Nanobody variants against a Glycomyces HicB family nuclease

The nanobody covers a surface of the RNase H-like HicB family nuclease from Glycomyces where several strands and their adjoining loops meet one face of a helix. All structures and binding outcomes here are computed predictions, and none has been measured.

Target sequence, possibly one domain of the protein: MKAYTAIVGPKDGEWFPVEVPEVPGVFTQGRDLAEVEEMAREAVSLMTDIPIAEVAIRIEDHRYQAA

Starting nanobody (VHH, 126 residues): QVQLVETGGGLVQPGGSLRLSCTASGFTVISSLMNWVRQAPGKGLEWLSGIFGTLANTFYADSVKGRFTISRDNAKNTLYLQMNSLQPDDTAVYFCAKAAPGGVVLAGDLATLGYWGQGTQVTVSS

This is the structural model for those sequences.
């Protein structure tokens, strides 16, 4: 089981933006951290063909970082 | 209300440069996948470039890599496209676009772009 990083950025409306640096070019969004994790698993699974249940996600919280 | 307004289009000679701006309202550009897309006369939409995240990761279509540069000014909530070495086949309407929320979004996938500006005309001609 390989761990992937979900970078979570500042909120836009109801949505927190998510990118996965180990899988360049895929992005998603979630309305809370649980949904962020779920969507990050889905994005990784799509790009790698690893079953969703076998994807480990580590949250990296950038929600309050200045640009 | 999400709104995107492009400016900076015009007539330029071959080999010239032009900078497009896109002023955003109703959301913050740092929190979105922001894109430039163009449509040449009688052609379909062509994705050119995108910028995303607090790290400002940038992506380019092969057709413009090395000539065009995407950037943003988060304090002004504005996206830019610097276009260098312009040629006649760069003539097009240029659009600023934002990904719609929800789902998984891939860089270069036009189907996920849910909000668009009105476009600005760029004409490269002697």

Numbering is sequential along each chain and follows no antibody scheme. Initially, the binder's CDR1 lies by target Pro10 and Asp12, CDR2 covers target Pro17 to Glu19, and CDR3 runs along target Gly25 to Gln29 and reaches the helix. Each variant is made from and compared with the incumbent, the best design so far.

The binder with G53R is predicted to be weaker than the incumbent. Gly53 in CDR2 only grazes target Glu19, and with arginine there is no reliable placement of the binder. Arginine could in principle pair with glutamate, but there may be too little room for it.

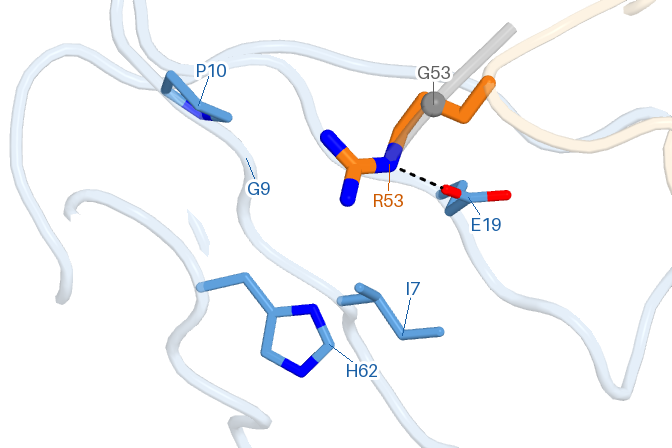
G53R near target Ile7, Pro10, Glu19 and His62, with the old residue gray, the new one orange and target residues blue. Throughout, dashed lines are the polar contacts of just the one model drawn; some don't hold up in repeat predictions, and the text doesn't count them.

Taken on its own, V104W is predicted to disfavor binding. Val104 in CDR3 rests against Glu42 and Ala43 of the target helix, whereas the tryptophan variant has no well-defined bound position. The indole is probably too large for this spot.

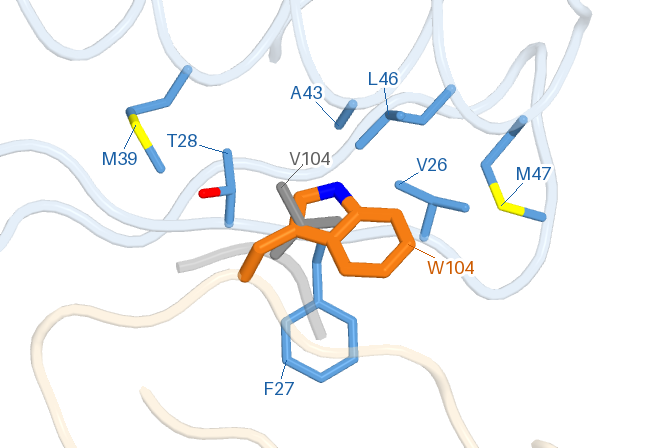
V104W with target Met39, Ala43, Leu46 and Met47.

The V105M variant is expected to bind less strongly than the incumbent. Binder Val105 lies against target Phe27, and their backbones share a hydrogen bond. With methionine the docking becomes uncertain, perhaps because a flexible, unbranched side chain holds the extended backbone less well.

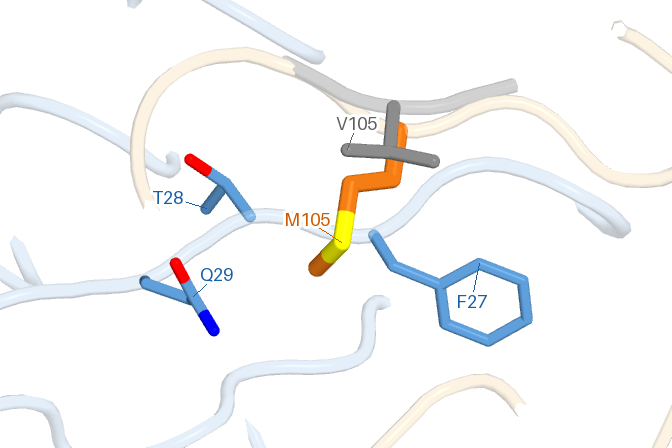
V105M with target Phe27, Thr28 and Gln29.

If T54N were made, binding would be expected to suffer. Thr54 in CDR2 sits against target Pro10, and the asparagine variant cannot be placed with confidence. Trading threonine's methyl and hydroxyl for an amide plausibly makes a poorer partner for the nonpolar proline ring.

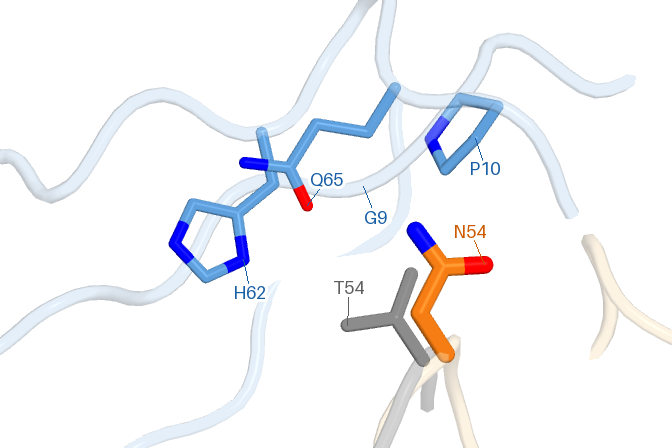
T54N with target Gly9, Pro10, His62 and Gln65.

Predicted binding with F27N worsens. The binder's Phe27, in CDR1, hardly meets target Asp12, yet replacing it leaves the complex poorly defined. So slight a contact does not explain the result, and the ring may instead support the fold of CDR1.

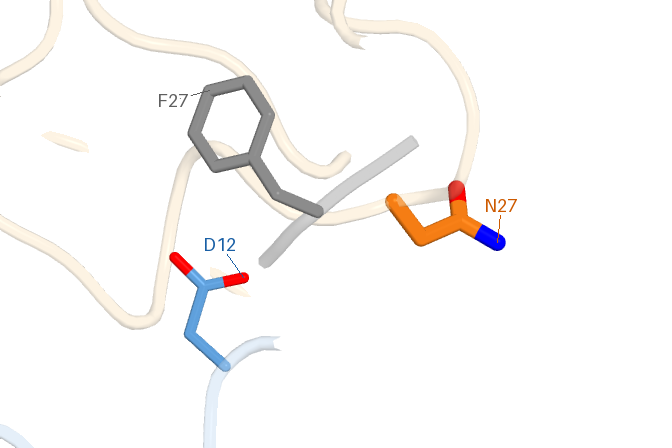
F27N near target Asp12, with the variant laid onto the incumbent's pose.

A107Y, compared with the incumbent, is predicted to preserve affinity, and it is not adopted. Both CDR3 residues touch target Gly25 and form a backbone hydrogen bond with it, although the variant loses the bond from binder Ser31 to the backbone of target Pro10. A contact made mainly through the backbone may explain the tolerance for a larger side chain.

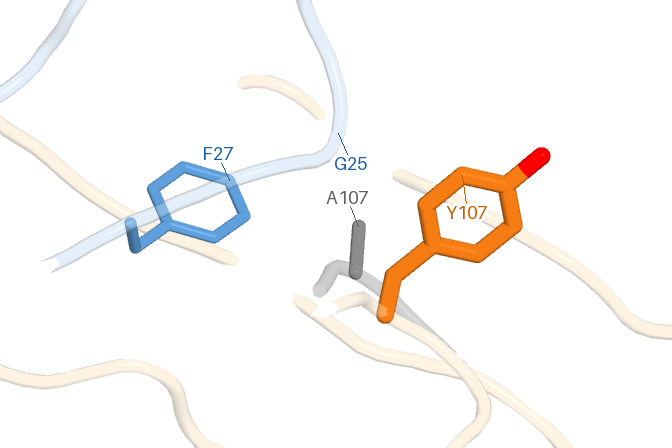
A107Y with target Gly25 and Phe27.

The binder with L33K is predicted to be far weaker than the incumbent. Leu33 in CDR1 leans on target Phe27, and with lysine no dependable complex emerges. Burying a charge at this hydrophobic contact is the likely cost.

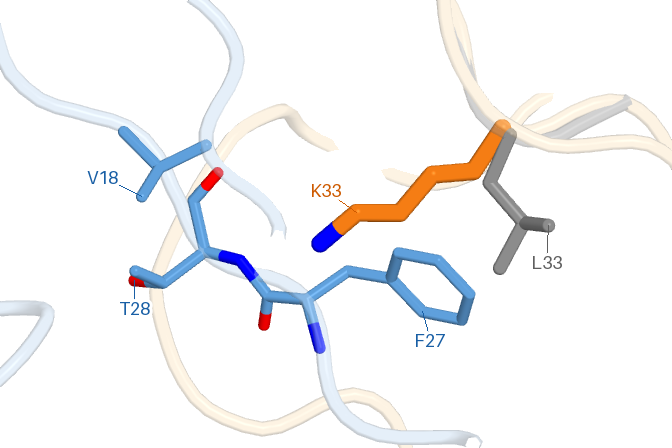
L33K near target Val18, Phe27 and Thr28, with the variant laid onto the incumbent's pose.

On its own, T54L is predicted to favor binding, and this variant becomes the incumbent. Where threonine touched target Pro10, leucine meets target His62 and bonds through its backbone to target Glu19, while binder Leu55 gains contact with target Ile7. Together with T54N, this suggests that the site prefers a larger nonpolar side chain to a polar one.

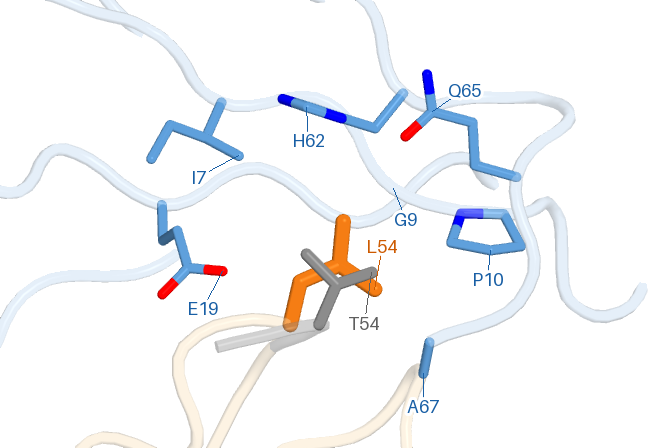
T54L with target Ile7, Pro10, Glu19 and His62.

The L55P variant is expected to bind far less strongly than the incumbent. Leu55 in CDR2 covers target Ile7 and Glu19, whereas the proline variant has no trustworthy docked arrangement. Proline shortens the side chain's reach, removes the backbone NH and restricts the loop, any of which could be responsible.

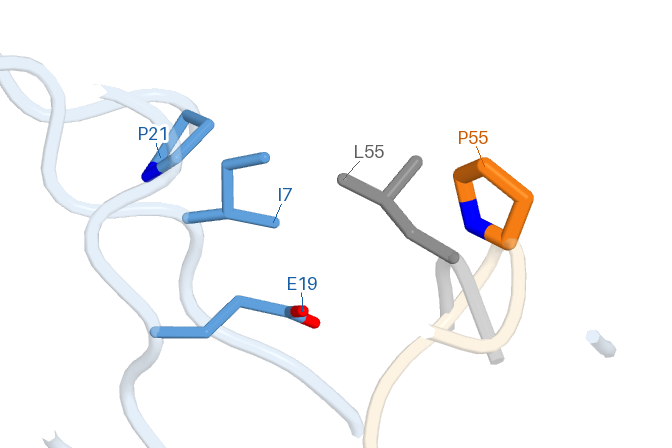
L55P near target Ile7, Glu19 and Pro21, with the variant laid onto the incumbent's pose.

Making V104A would be expected to compromise binding. Alanine loses valine's hold on target Glu42 and Ala43. Binder Phe52, Phe59 and Gly103 also lose their contacts with target Val18, Pro24 and Thr28, respectively, although binder Pro101 gains one with target Asp12. Since tryptophan also fares worse, the helix seems to need a medium-sized side chain here.

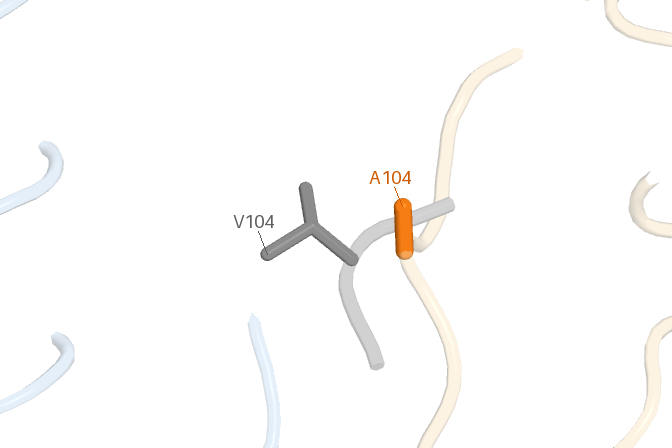
V104A, with the incumbent laid onto the new pose and no target residue close enough to be drawn.

Computed binding with G103A worsens. The backbone of Gly103 in CDR3 forms a hydrogen bond with target Thr28, while alanine merely brushes target Phe27, Thr28 and Gln29. The added methyl may prevent the close approach or backbone shape that this bond needs.

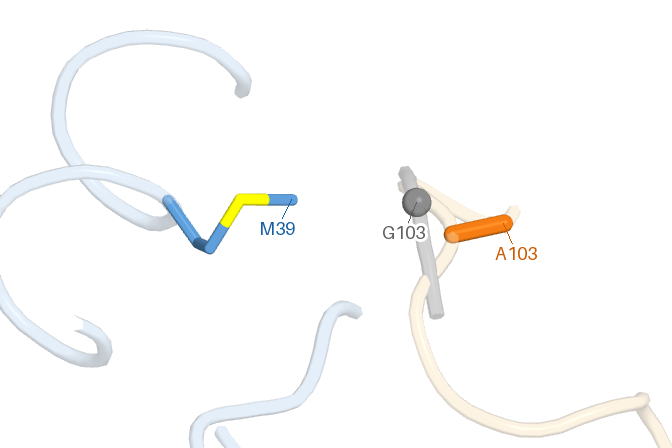
G103A with target Met39.

T28P is predicted to enhance affinity over the incumbent, and it is carried forward with T54L. The binder's Thr28, in CDR1, has a backbone hydrogen bond to target Asp12, whereas proline only skims target Lys11 and Asp12. The contacts do not explain the gain, though proline may stiffen the loop in a useful shape.

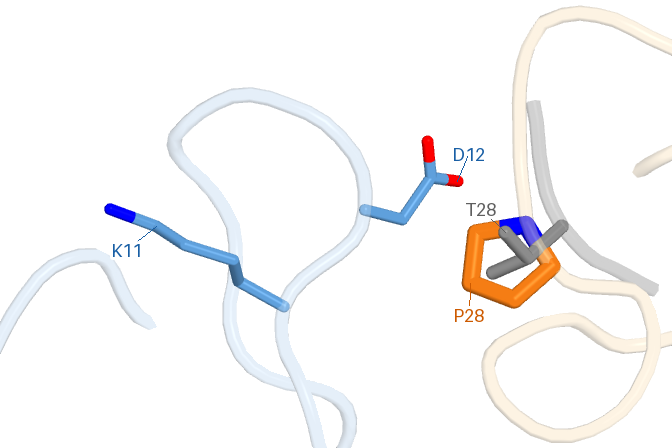
T28P with target Lys11 and Asp12.

The binder with D109N is predicted to be much weaker than the incumbent. Neither residue at this CDR3 position has a lasting contact with the target. Elsewhere, binder Ser32 loses its hydrogen bond to target Asp12 and binder Val104 loses contact with target Glu42, while binder Asn57 gains a bond to target Glu19. The effect looks indirect, possibly because the carboxylate helps to shape CDR3.

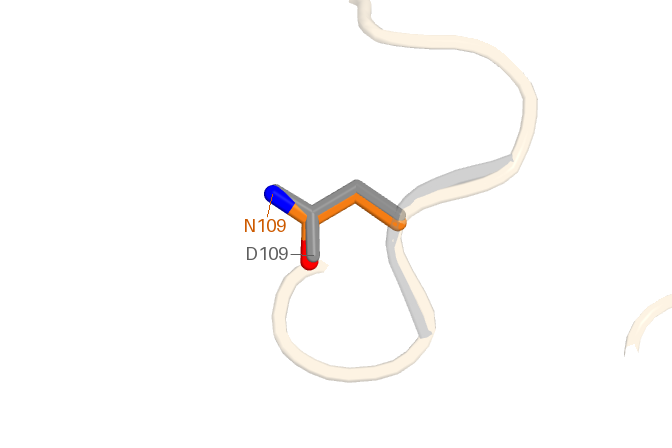
D109N, with the incumbent laid onto the new pose and no target residue close enough to be drawn.

Taken alone, S32Y is predicted to disfavor binding strongly. Ser32 in CDR1 forms a hydrogen bond with target Asp12, and with tyrosine the binder's position is unresolved. Tyrosine keeps a hydroxyl but carries it much farther out, on a ring that probably crowds the interface.

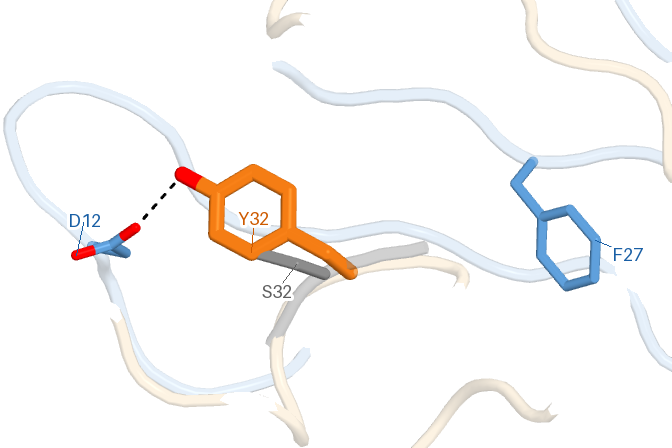
S32Y with target Asp12 and Phe27.

The F52S variant is expected to bind far more strongly than the incumbent and takes its place. Phe52 in CDR2 lies against target Glu19 and Phe27, and serine keeps the latter contact while forming a hydrogen bond with the glutamate. The backbones of binder Gly53 and Leu55 now bond to target Glu19 too, and binder Leu54 reaches target Ile7, although binder Ser32 loses its bond to target Asp12. Removing the ring apparently lets CDR2 close around the carboxylate.

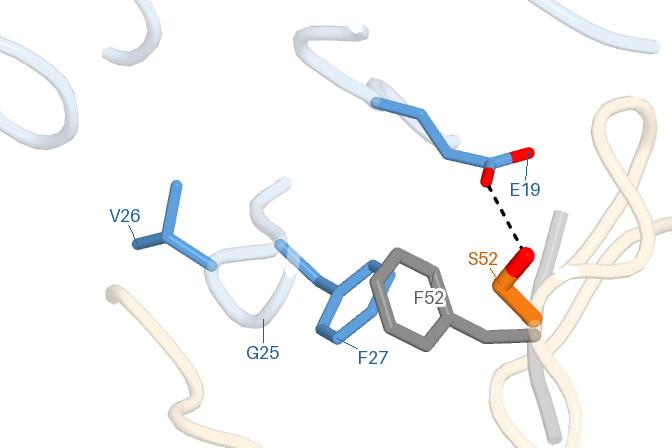
F52S with target Glu19, Gly25, Val26 and Phe27.

If L106F were made, predicted binding would be essentially unchanged, so leucine stays. Leu106 in CDR3 contacts target Val26 and Met47, and phenylalanine adds target Leu46. Leucine seems to cover enough of this hydrophobic patch already.

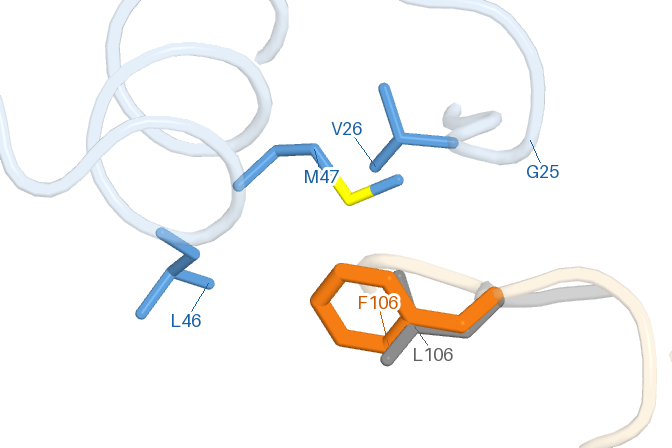
L106F with target Gly25, Val26, Leu46 and Met47.

Modelled binding with V105I holds, and the incumbent remains. Isoleucine keeps valine's packing and backbone hydrogen bond with target Phe27, and binder Pro101 gains contact with target Gln29. Unlike methionine, isoleucine shares valine's beta branch, which may be what this extended stretch needs.

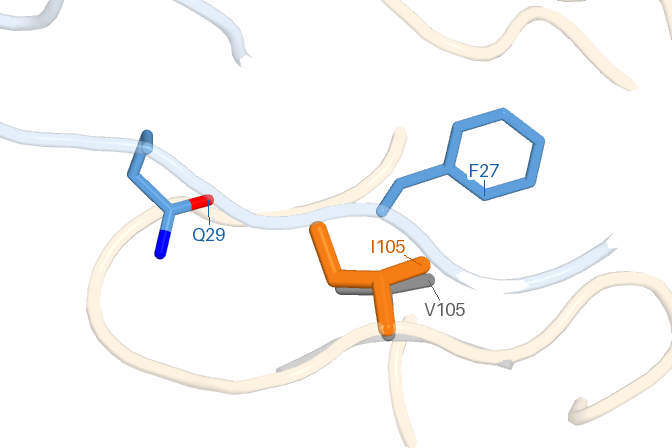
V105I with target Phe27 and Gln29.

P101H, compared with the incumbent, is predicted to leave affinity about the same and is not kept. Histidine retains this CDR3 proline's contact with target Trp15 and adds packing and a hydrogen bond with target Asp12. The new bond may only repay the cost of displacing water from the two polar groups.

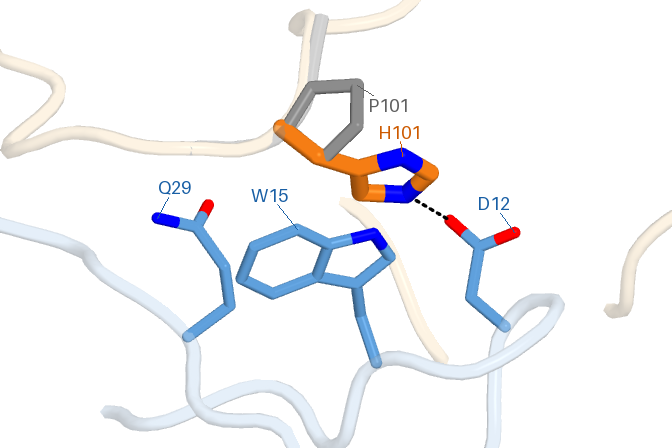
P101H with target Asp12, Trp15 and Gln29.

The binder with G102A is predicted to be comparable to the incumbent, which is retained. Gly102 in CDR3 lightly touches target Trp15 and Gln29. Alanine grazes only the glutamine, which binder Pro101 now also contacts. There appears to be room for a methyl here, but little for it to do.

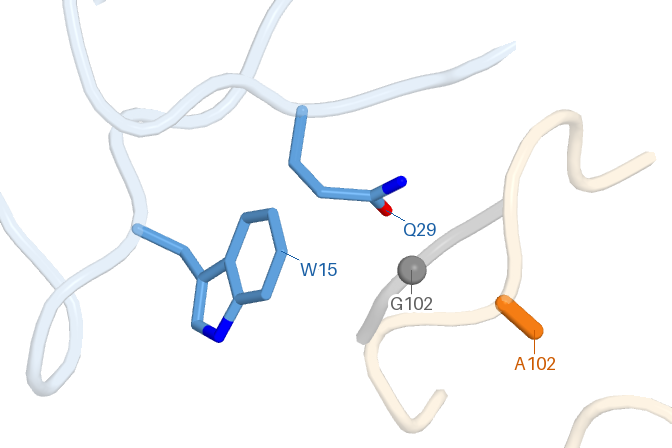
G102A with target Trp15 and Gln29.

The best design overall carries the replacements T28P/F52S/T54L. It is predicted to bind far better than the start, with a confidently modelled interface.

Final sequence: QVQLVETGGGLVQPGGSLRLSCTASGFPVISSLMNWVRQAPGKGLEWLSGISGLLANTFYADSVKGRFTISRDNAKNTLYLQMNSLQPDDTAVYFCAKAAPGGVVLAGDLATLGYWGQGTQVTVSS

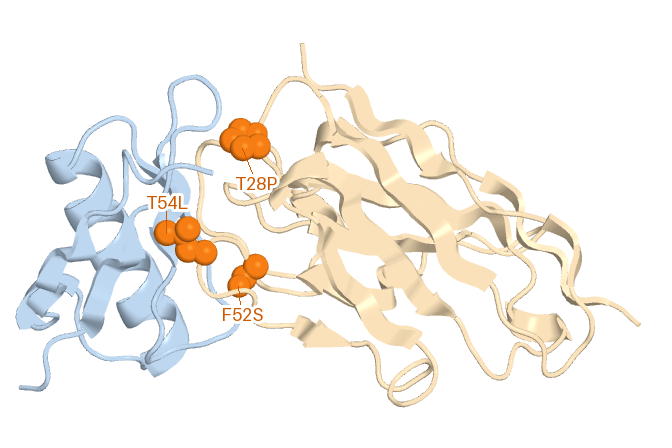
The whole final complex, with the target pale blue, the binder pale orange and the side chains of T28P/F52S/T54L as orange spheres.

The predictions favor a binder that surrounds target Glu19 with hydrogen bonds, using a small polar side chain at binder position 52 and the backbone of positions 53 to 55. Glycine suits position 53, while leucines at 54 and 55 cover target Ile7, Pro10, Pro21 and His62. Target Phe27 is best met by nonpolar groups, here binder Leu33, Phe59 and a beta-branched residue at 105. In CDR1, proline is favored at 28, phenylalanine over asparagine at 27, and serine over tyrosine at 32.

In CDR3, the predictions favor backbone hydrogen bonds from positions 103, 105 and 107 to the target stretch from Gly25 to Gln29, with glycine at 103. Toward the target helix, they favor valine at binder position 104 and leucine or phenylalanine at 106. Binder Lys98 forms a salt bridge with target Asp12 in the final model, though no variant tests it, and binder positions 101, 102 and 107 tolerate the replacements tried without benefit. The predictions argue against positive charge at binder positions 33 and 53, large rings at 32 and 104, too small a side chain at 104, and proline at 55. They also favor keeping binder Asp109, even though it has no steady contact with the target.